# Building a Nanobody Interface on a Cryobacterium Prolyl Isomerase

## The chemical problem

Some protein surfaces offer a binder two kinds of chemistry at once. This one has a hydrophobic patch of aromatic and aliphatic side chains, bordered by loops and strands that carry both acids and bases. A binder must bury greasy surface in one place and match charge and hydrogen bonds a few residues away.

The target was a peptidyl-prolyl cis-trans isomerase from Cryobacterium, a member of the enzyme class that speeds rotation about the peptide bond preceding proline. The binder was a nanobody, a single antibody domain that makes contact largely through three loops, CDR1, CDR2 and CDR3. Residues are numbered sequentially along each chain.

Target sequence: MTDLNSKPEIDFPEGAAPEQLEITDVVVGDGAEATAGATVDVHYLGVEFASGDEFDSSWNRGQSINFPLRSLIAGWQEGIPGMKVGGRRKLVVPPHLAYGPAGSGHRLSGQTLIFVIDLLGVS

Starting nanobody: QVQLQESGGGLVQPGGSLRLSCAASGSIFNIIYNGWYRQAPGKQRELVAAIYSNGRTEYADSVKGRFTISRDNAKNTVYLQMNSLKPEDTAVYYCTALLFGGGNEYWGQGTQVTVSS

Folding the sequences together gives this model.
């Protein structure tokens, strides 16, 4: 049984990074559905695909985030719609849907990023 | 919802110093890193310095030993102290902030630094 009240555990990534966004429902929620253009309340965990190192987590801060999808990276804008409140979804986000190609920014550019996202609310 | 404003740019002679400031305002609940980038005419934008939430810093090789990034959390302000300036440091300098993984990176409007005799 997946425990949705605690920070998710991510298996170490295997194989080549995907070229396109991968979406996997870990838990399908039974609440309100997130649509494109929605504002979402989420917990998340972010891990670098290549190293397996965690780069950020709302769980470590003890507080979810609440943002309109349009203000989030493209991979979240494409990957979160269709989630229902109470759900947990894994996104494997290639660089063009995250922080861009290598050399375009800080250490997260050029990287495929894994996110596990818990949808807590939609408005 | 976050605005970044650079200040402190200007014209300076080679060997001189400038201190850039980047004031952040708006809904700031967390910052996982701040950065300074620069772009000279006809060149690609490059990372100059970064400071992470744990205090770790990174610098481009071209500025190591001359530039220092720092942060004043009480003022939501990031600084770039630039010493021993060279004509090659001439560029528009931009500050950045990433509040959380999954969010977009915020960018300031830029401040011009010109190093010329």
């Amino acid at each position: 049984m997946t425990d949705l009240n605690s920070k998710p555990e991510i298996d170490f990534p295997e194989g080549a990074a995907p070229e396109q966004l991968e979406i996997t429902d870990v838990v399908v929620g039974d609440g309100a559905e997130a649509t494109a253009g929605a504002t979402v309340d989420v917990h998340y965990l972010g891990v670098e695909f290549a190293s397996g190192d965690e780069f950020d987590s709302s769980w470590n801060r003890g507080q979810s985030i609440n943002f309109p999808l349009r203000s989030l990276i493209a991979g979240w804008q494409e990957g979160i719609p269709g989630m229902k409140v109470g759900g947990r979804r894994k996104l494997v986000v290639p660089p063009h849907l995250a922080y861009g190609p290598a050399g375009s920014g800080h250490r997260l550019s050029g990287q495929t990023l894994i996110f596990v996202i818990d949808l807590l609310g939609v408005s | 919802q976050v605005q970044l404003q650079e200040s402190g740019g200007g014209l300076v002679q080679p060997g001189g110093s400038l201190r850039l400031s980047c004031a952040a305002s708006g809904s700031i609940f967390n910052i996982i890193y701040n950065g300074w980038y620069r772009q000279a005419p006809g060149k690609q934008r490059e990372l100059v310095a970064a400071i992470y939430s744990n205090g770790r810093t990174e610098y481009a090789d071209s500025v190591k030993g001359r530039f220092t990034i720092s942060r004043d959390n009480a003022k939501n302000t990031v600084y770039l102290q630039m010493n021993s300036l060279k004509p090659e440091d001439t560029a528009v300098y931009y500050c950045t902030a990433l509040l959380f993984g999954g969010g977009n990176e915020y960018w300031g409007q830029g401040t011009q630094v010109t190093v010329s005799s």

The structures and outcomes described here were all computed, not measured; they are plausible predictions from a structural model that remain to be verified.

In the starting model, the binder's CDR3 supplied Phe100, which lay against target residues Tyr44, Ile65, Phe67 and Leu72, and Leu98, which rested on target Tyr99. Binder residues Gly101, Gly102 and Gly103 made hydrogen bonds through their backbones. From CDR1, Asn30 met target Arg61 and Tyr33 met target His106. From CDR2, Tyr52 lay on target Arg107. This starting design was the first baseline.

## 1. N30Y and L98P

This design combined N30Y in CDR1 with L98P in CDR3. Together, the substitutions were expected to weaken binding greatly, so the baseline was kept. In the baseline, binder Asn30 lay against target Arg61 and binder Leu98 covered target Tyr99. The model could not place either replacement reliably. Proline offers less hydrophobic surface than leucine, which may have cost cover over Tyr99, but the pair was not separated, so neither substitution can be blamed alone.

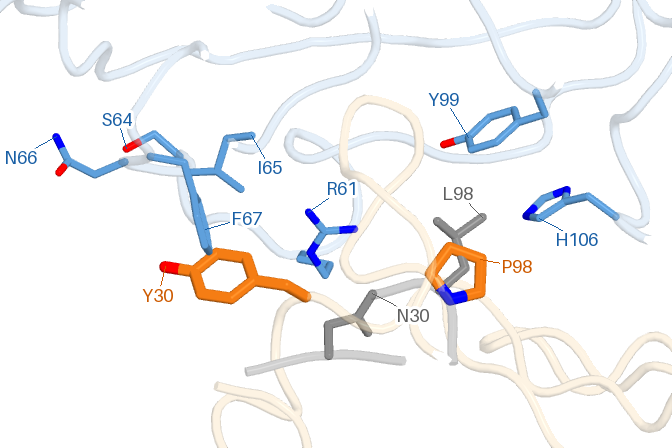
N30Y and L98P near target residues Arg61, Ile65, Phe67 and Tyr99, with the old side chains in gray, the new ones in orange and the target's residues in blue. In every panel, a dashed line is a polar contact in that particular model; the text counts only contacts that most of the models share.

## 2. Y33L and G102H

The next design paired Y33L in CDR1 with G102H in CDR3. The pair was likely a setback, and the baseline stood. Binder Tyr33 had packed on target His106, while binder Gly102 had used its backbone to hydrogen-bond with the backbone of target Ile73 and with target Tyr99. No dependable position emerged for the new side chains. Leucine lacks the aromatic ring that tyrosine had set beside His106, a possible part of the loss; the share due to histidine is unknown.

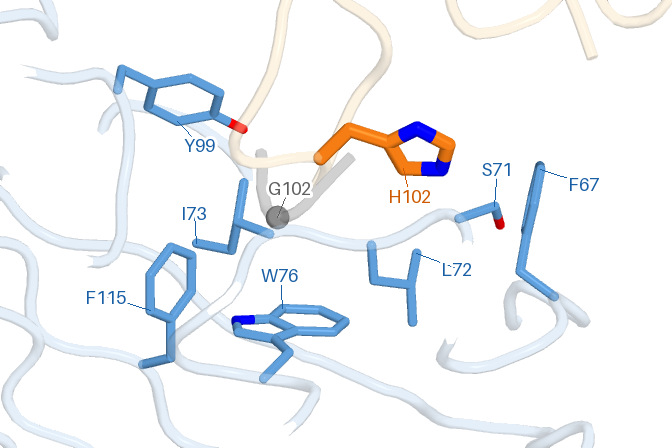
G102H, laid onto the earlier design's pose, near target residues Leu72, Ile73 and Tyr99.

## 3. G103T

Here a single CDR3 glycine was replaced, by G103T. Looking at G103T, the predicted binding verdict was strongly unfavorable, and the baseline was unchanged. Binder Gly103 had made a backbone hydrogen bond to target Tyr99. The arrangement of Thr103 was too uncertain to read. Threonine is bulkier than glycine, so crowding in this particular arrangement of the loop is a reasonable inference.

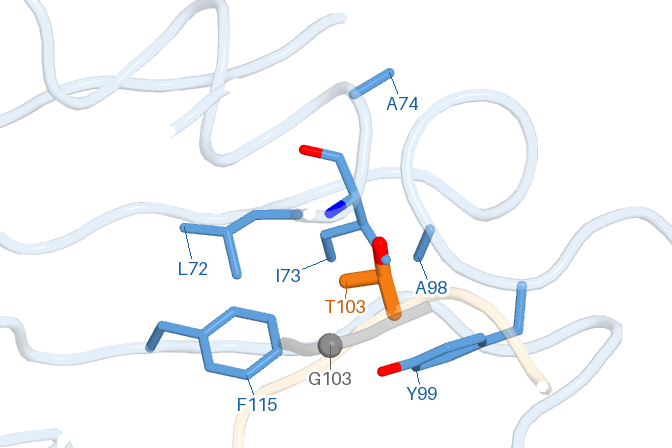
G103T, laid onto the earlier design's pose, near target residues Ile73, Ala98 and Tyr99.

## 4. G102D

This design tested G102D by itself, returning to the CDR3 glycine with backbone hydrogen bonds to target Ile73 and Tyr99. The G102D variant's grip on the target was predicted to be looser than before, so the baseline remained in place. The model gave no trustworthy view of Asp102. Its negative charge, introduced beside largely hydrophobic neighbors, may have been costly to bury.

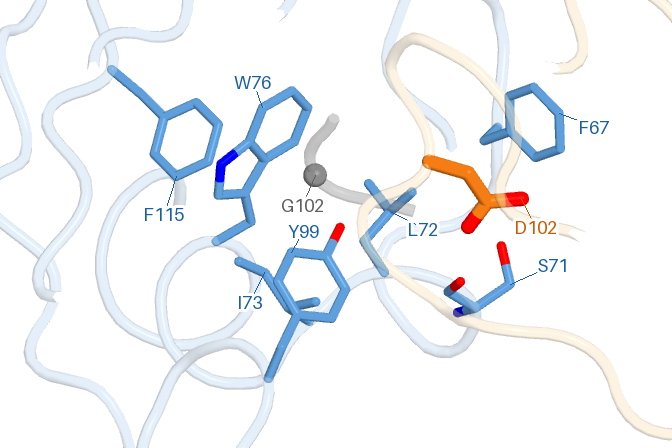
G102D, laid onto the earlier design's pose, near target residues Leu72, Ile73 and Tyr99.

## 5. Y52F and G103T

G103T returned, this time accompanied by Y52F in CDR2. Basically, the pair was predicted to push binding upward, and this design became the new baseline. The whole pose shifted. Binder Phe52 kept the old contact with target Arg107 and added target Phe55. Binder Thr103 packed on target Tyr99, and its backbone hydrogen-bonded to target His106.

Elsewhere, binder Asn30 gained a hydrogen bond to target Arg61, Ile32 reached target Phe55, and Tyr33 hydrogen-bonded to the backbone of target Arg107. In exchange, binder Phe29 left target Ile65 and Phe67, and Tyr33 no longer packed on target His106. Phenylalanine is less polar than tyrosine, which may suit the contact with Phe55. G103T alone had looked harmful, so its effect appears to depend on context; Y52F was not tested alone.

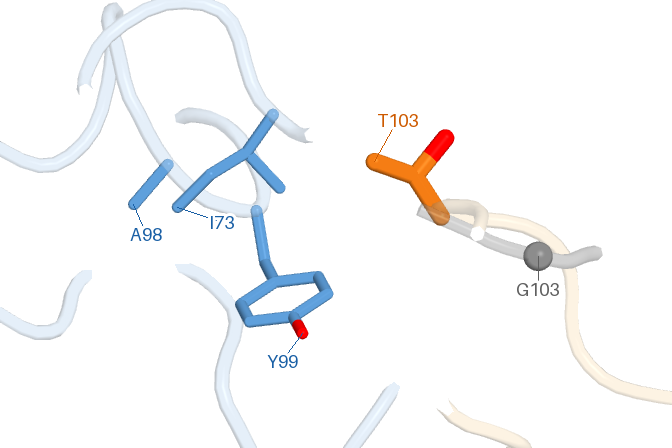
G103T near target residues Ile73, Ala98 and Tyr99, with the old binder laid onto the new pose.

## 6. F100S and G101D

Two neighboring CDR3 residues changed in this design, through F100S and G101D. The pair was expected to weaken binding greatly, and the baseline was retained. Binder Phe100 had been packed among target Tyr44, Ile65, Phe67, Leu72 and Trp76, while binder Gly101 only grazed Phe67, Ser71 and Leu72. The variant's contacts could not be assigned. Serine is small and polar, a poor substitute for an aromatic ring in such a hydrophobic setting, though Asp101 may also have contributed.

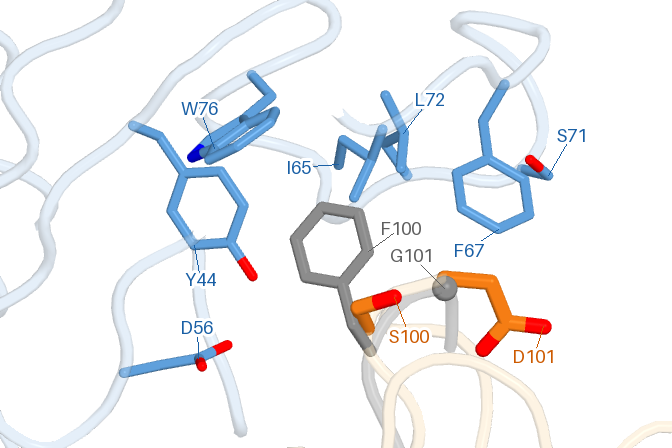
F100S and G101D near target residues Tyr44, Ile65, Phe67, Leu72 and Trp76.

## 7. N30R and G101K

This design introduced two positive charges, N30R in CDR1 and G101K in CDR3. The combination was likely a setback, leaving the baseline as it was. Binder Arg30 formed a salt bridge with target Asp56 and hydrogen bonds to target Tyr44 and the backbone of target Ser57. However, it replaced Asn30's hydrogen bond to target Arg61 with a clash of like charges. Binder Lys101 packed on target Phe67 and Ser71, but Thr103 lost its contacts with target Tyr99 and His106. The repulsion from Arg61 may have offset the new bonds, although the two substitutions were not separated.

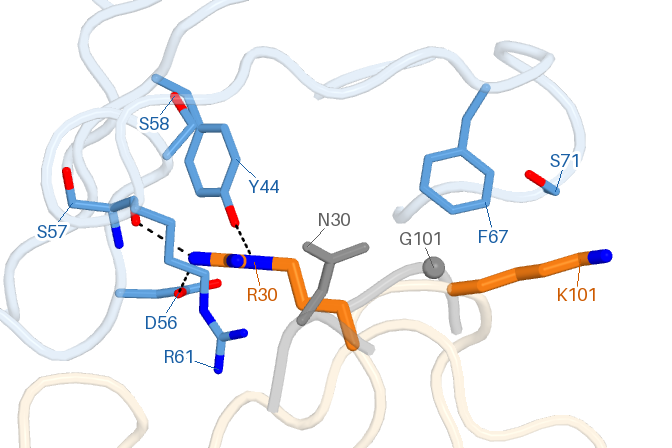
N30R and G101K near target residues Tyr44, Asp56, Arg61, Phe67 and Ser71.

## 8. I31F and F100P

I31F in CDR1 was combined with F100P in CDR3. Looking at this pair, the predicted binding verdict was strongly unfavorable, and the baseline was not replaced. Binder Ile31 had only light contact with target Asp56 and Arg61, whereas binder Phe100 sat against five target residues: Tyr44, Ile65, Phe67, Leu72 and Trp76. Neither new side chain could be located with any certainty. Proline lacks phenylalanine's aromatic ring, so lost packing is a likely factor, with any effect of Phe31 unresolved.

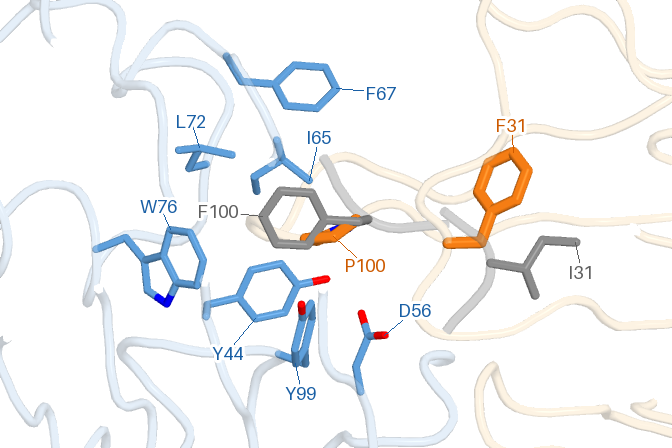
I31F and F100P near target residues Tyr44, Asp56, Phe67, Leu72 and Trp76.

## 9. Y33L and E58D

This design joined Y33L in CDR1 to E58D in CDR2. The variant's grip on the target was predicted to be looser than before, and the baseline was carried on. Binder Tyr33 had hydrogen-bonded to target His106 and to the backbone of target Arg107, while packing on Arg107 and Leu108. Leu33 kept only the packing on Arg107. Binder Asp58 preserved Glu58's salt bridge with Arg107.

Binder Asn54 gained a hydrogen bond to the backbone of target Glu54, but Asn30 lost its contacts with target Arg61. Leucine cannot form side-chain hydrogen bonds, which plausibly explains part of the loss, though E58D was not isolated.

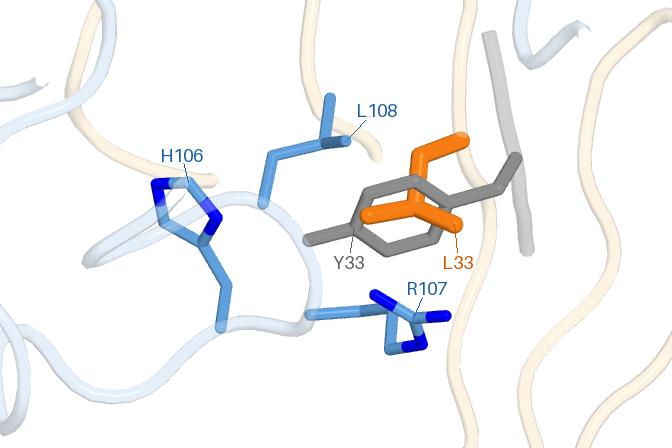
Y33L near target residues His106, Arg107 and Leu108.

## 10. F52M

F52M replaced the CDR2 phenylalanine that packed on target Phe55 and Arg107. Basically, F52M was predicted to push binding sharply downward, so the baseline held. The model did not settle on a reliable placement for Met52. Methionine is also hydrophobic but has no aromatic ring, which suggests that aromaticity matters here, not greasiness alone.

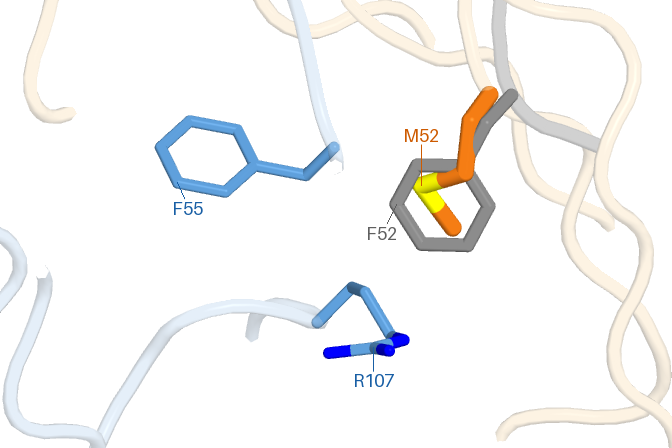
F52M near target residues Phe55 and Arg107.

## 11. E105P

E105P changed a CDR3 residue in contact with target His106. The substitution was expected to improve binding, and the design became the new baseline. Binder Pro105 still packed on His106. Nearby, binder Trp107 picked up target Gly105, while Thr103 lost its packing on target Tyr99. These small exchanges do not fully explain the gain. One possible reason is that uncharged proline is easier to bury than charged glutamate.

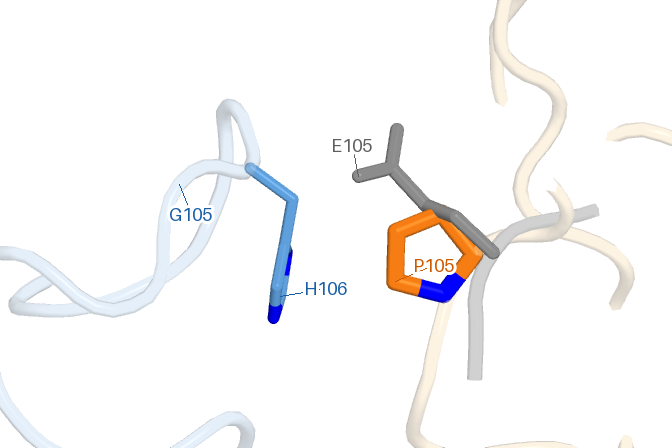
E105P near target residues Gly105 and His106.

## 12. S53E and G102N

S53E in CDR2 was joined by G102N in CDR3. The pair was likely a wash, and the baseline was left in place. Binder Ser53 had hydrogen-bonded to target Asp56. Binder Glu53 instead bonded to and packed on target Asn60, but brought its negative charge near target Glu54 and Asp56. Binder Asn102, like the glycine before it, made only faint contact with the target. The new bond and the added repulsion may have roughly canceled.

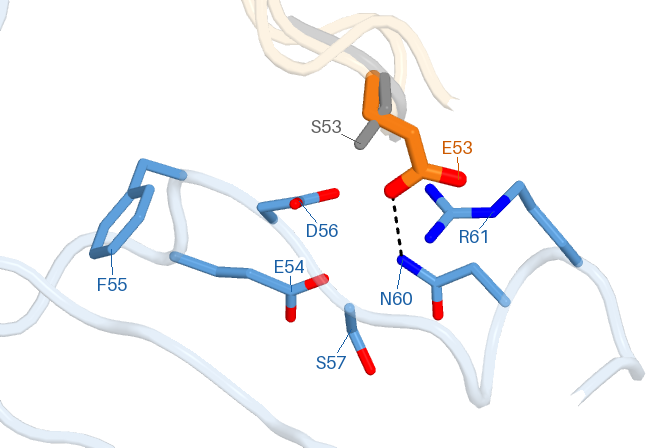
S53E near target residues Glu54, Asp56, Asn60 and Arg61.

## 13. N54D

N54D placed an acid in CDR2, where binder Asn54 had only brushed target Glu54 and Asn60. Looking at N54D, the predicted binding verdict was strongly unfavorable, and the baseline was preserved. Asp54 had no well-defined position in the model. Repulsion between its negative charge and that of target Glu54 is the simplest inference.

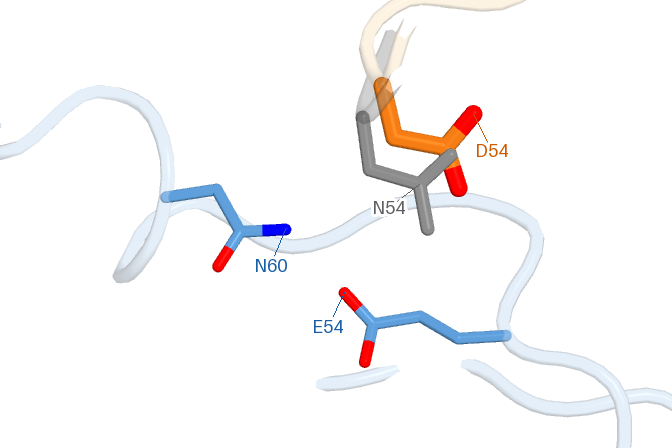
N54D near target residues Glu54 and Asn60.

## 14. S53K

S53K put a positive charge at the CDR2 position that had hydrogen-bonded to target Asp56. The S53K variant's grip on the target was predicted to be much looser than before, and the baseline stayed. Binder Lys53 lost that bond and packed against target Arg61, a residue of like charge. Binder Asn30 also lost its hydrogen bond to Arg61, and Ile32 moved off target Asp56. New contacts from Asn30 to target Phe67, Ile32 to Tyr99 and Phe52 to Leu108 did not compensate. Charge repulsion at Arg61 probably contributed.

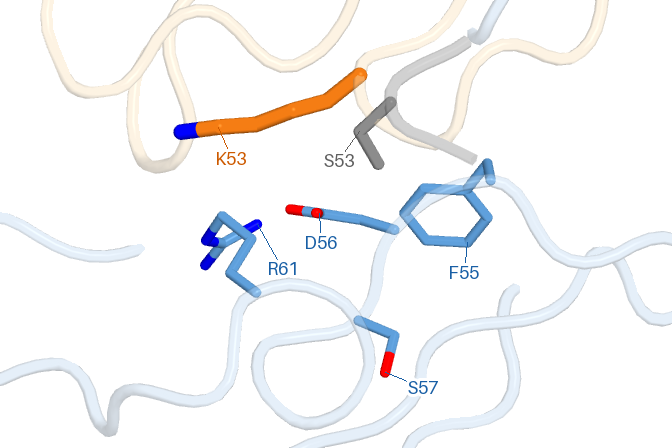
S53K near target residues Phe55, Asp56, Ser57 and Arg61.

## 15. G102D and N104P

This design combined G102D with N104P, both in CDR3. Basically, the pair was predicted to push binding sharply downward, and the baseline persisted. Binder Gly102 had touched target Ser71 and Tyr99 only lightly, and binder Asn104 had no lasting contact with the target, so the lost contacts do not explain the size of the effect. The new loop could not be modeled confidently. A buried charge at Asp102 may again have been unfavorable, but the contribution of Pro104 is unknown.

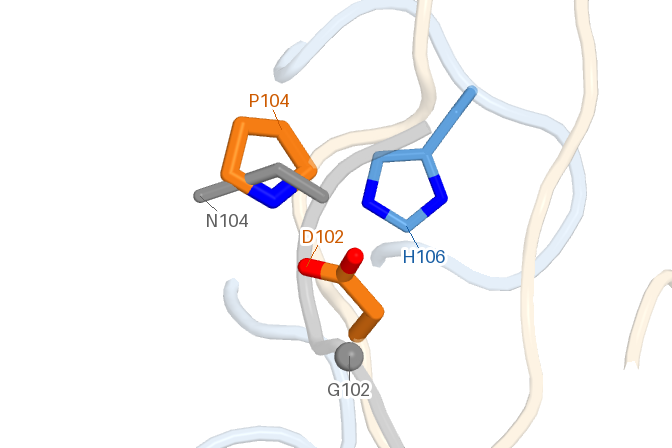
G102D and N104P, laid onto the earlier design's pose, near target residue His106.

## 16. F100Y

F100Y kept an aromatic ring in CDR3 but added a hydroxyl group. The substitution was expected to weaken binding greatly, so the baseline did not change. Binder Phe100 had packed on target Tyr44, Ile65, Phe67, Leu72 and Trp76; the placement of Tyr100 was unclear. A larger, more polar side chain may fit poorly in this mostly hydrophobic site.

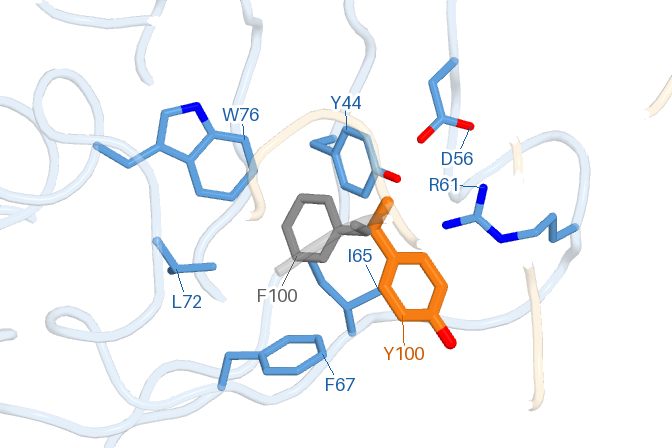
F100Y near target residues Tyr44, Ile65, Phe67, Leu72 and Trp76.

## The best design

The best design was the one reached with E105P. It carried Y52F, G103T and E105P relative to the start, and was predicted to bind far better than the starting nanobody.

Final nanobody: QVQLQESGGGLVQPGGSLRLSCAASGSIFNIIYNGWYRQAPGKQRELVAAIFSNGRTEYADSVKGRFTISRDNAKNTVYLQMNSLKPEDTAVYYCTALLFGGTNPYWGQGTQVTVSS

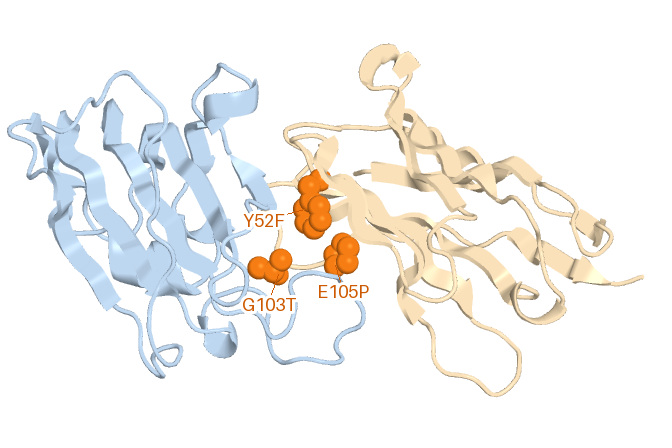
The whole final complex, with the target in pale blue, the binder in pale orange and the side chains that differ from the start shown as orange spheres.

## What this target wants from a binder

The predictions favor a binder that fills the hydrophobic patch with an aromatic ring and handles the charged border with restraint. Binder position 100 is central: phenylalanine suits target Tyr44, Ile65, Phe67, Leu72 and Trp76. Tyrosine alone was predicted to be much worse, and serine and proline fared badly in pairs. Position 52 also favors phenylalanine, against target Phe55 and Arg107, with methionine a poor replacement.

Position 33 favors tyrosine, which can both pack and hydrogen-bond around target His106 and Arg107; leucine lost ground in both pairs that contained it. Leucine at position 98 covers target Tyr99, though its value was tested only alongside another change. Proline is favored at position 105, for reasons the contacts only partly show.

Around the border, charge needs care. Small, polar serine at position 53 suits target Asp56; lysine was unfavorable near Arg61, while glutamate was neutral when paired with G102N. Position 54 favors neutral asparagine over aspartate near target Glu54. Asparagine at position 30 can hydrogen-bond to target Arg61, and arginine offered no net benefit in its pair. The salt bridges from binder Arg56 to target Glu48 and Asp53, and from binder Glu58 to target Arg107, look worth keeping, but were not directly tested.

The CDR3 backbone needs equal attention. At position 102, glycine is the safest choice and aspartate is best avoided. At position 103, threonine was favorable with Phe52 but not in the original setting, a reminder that a substitution should be judged in the interface that surrounds it.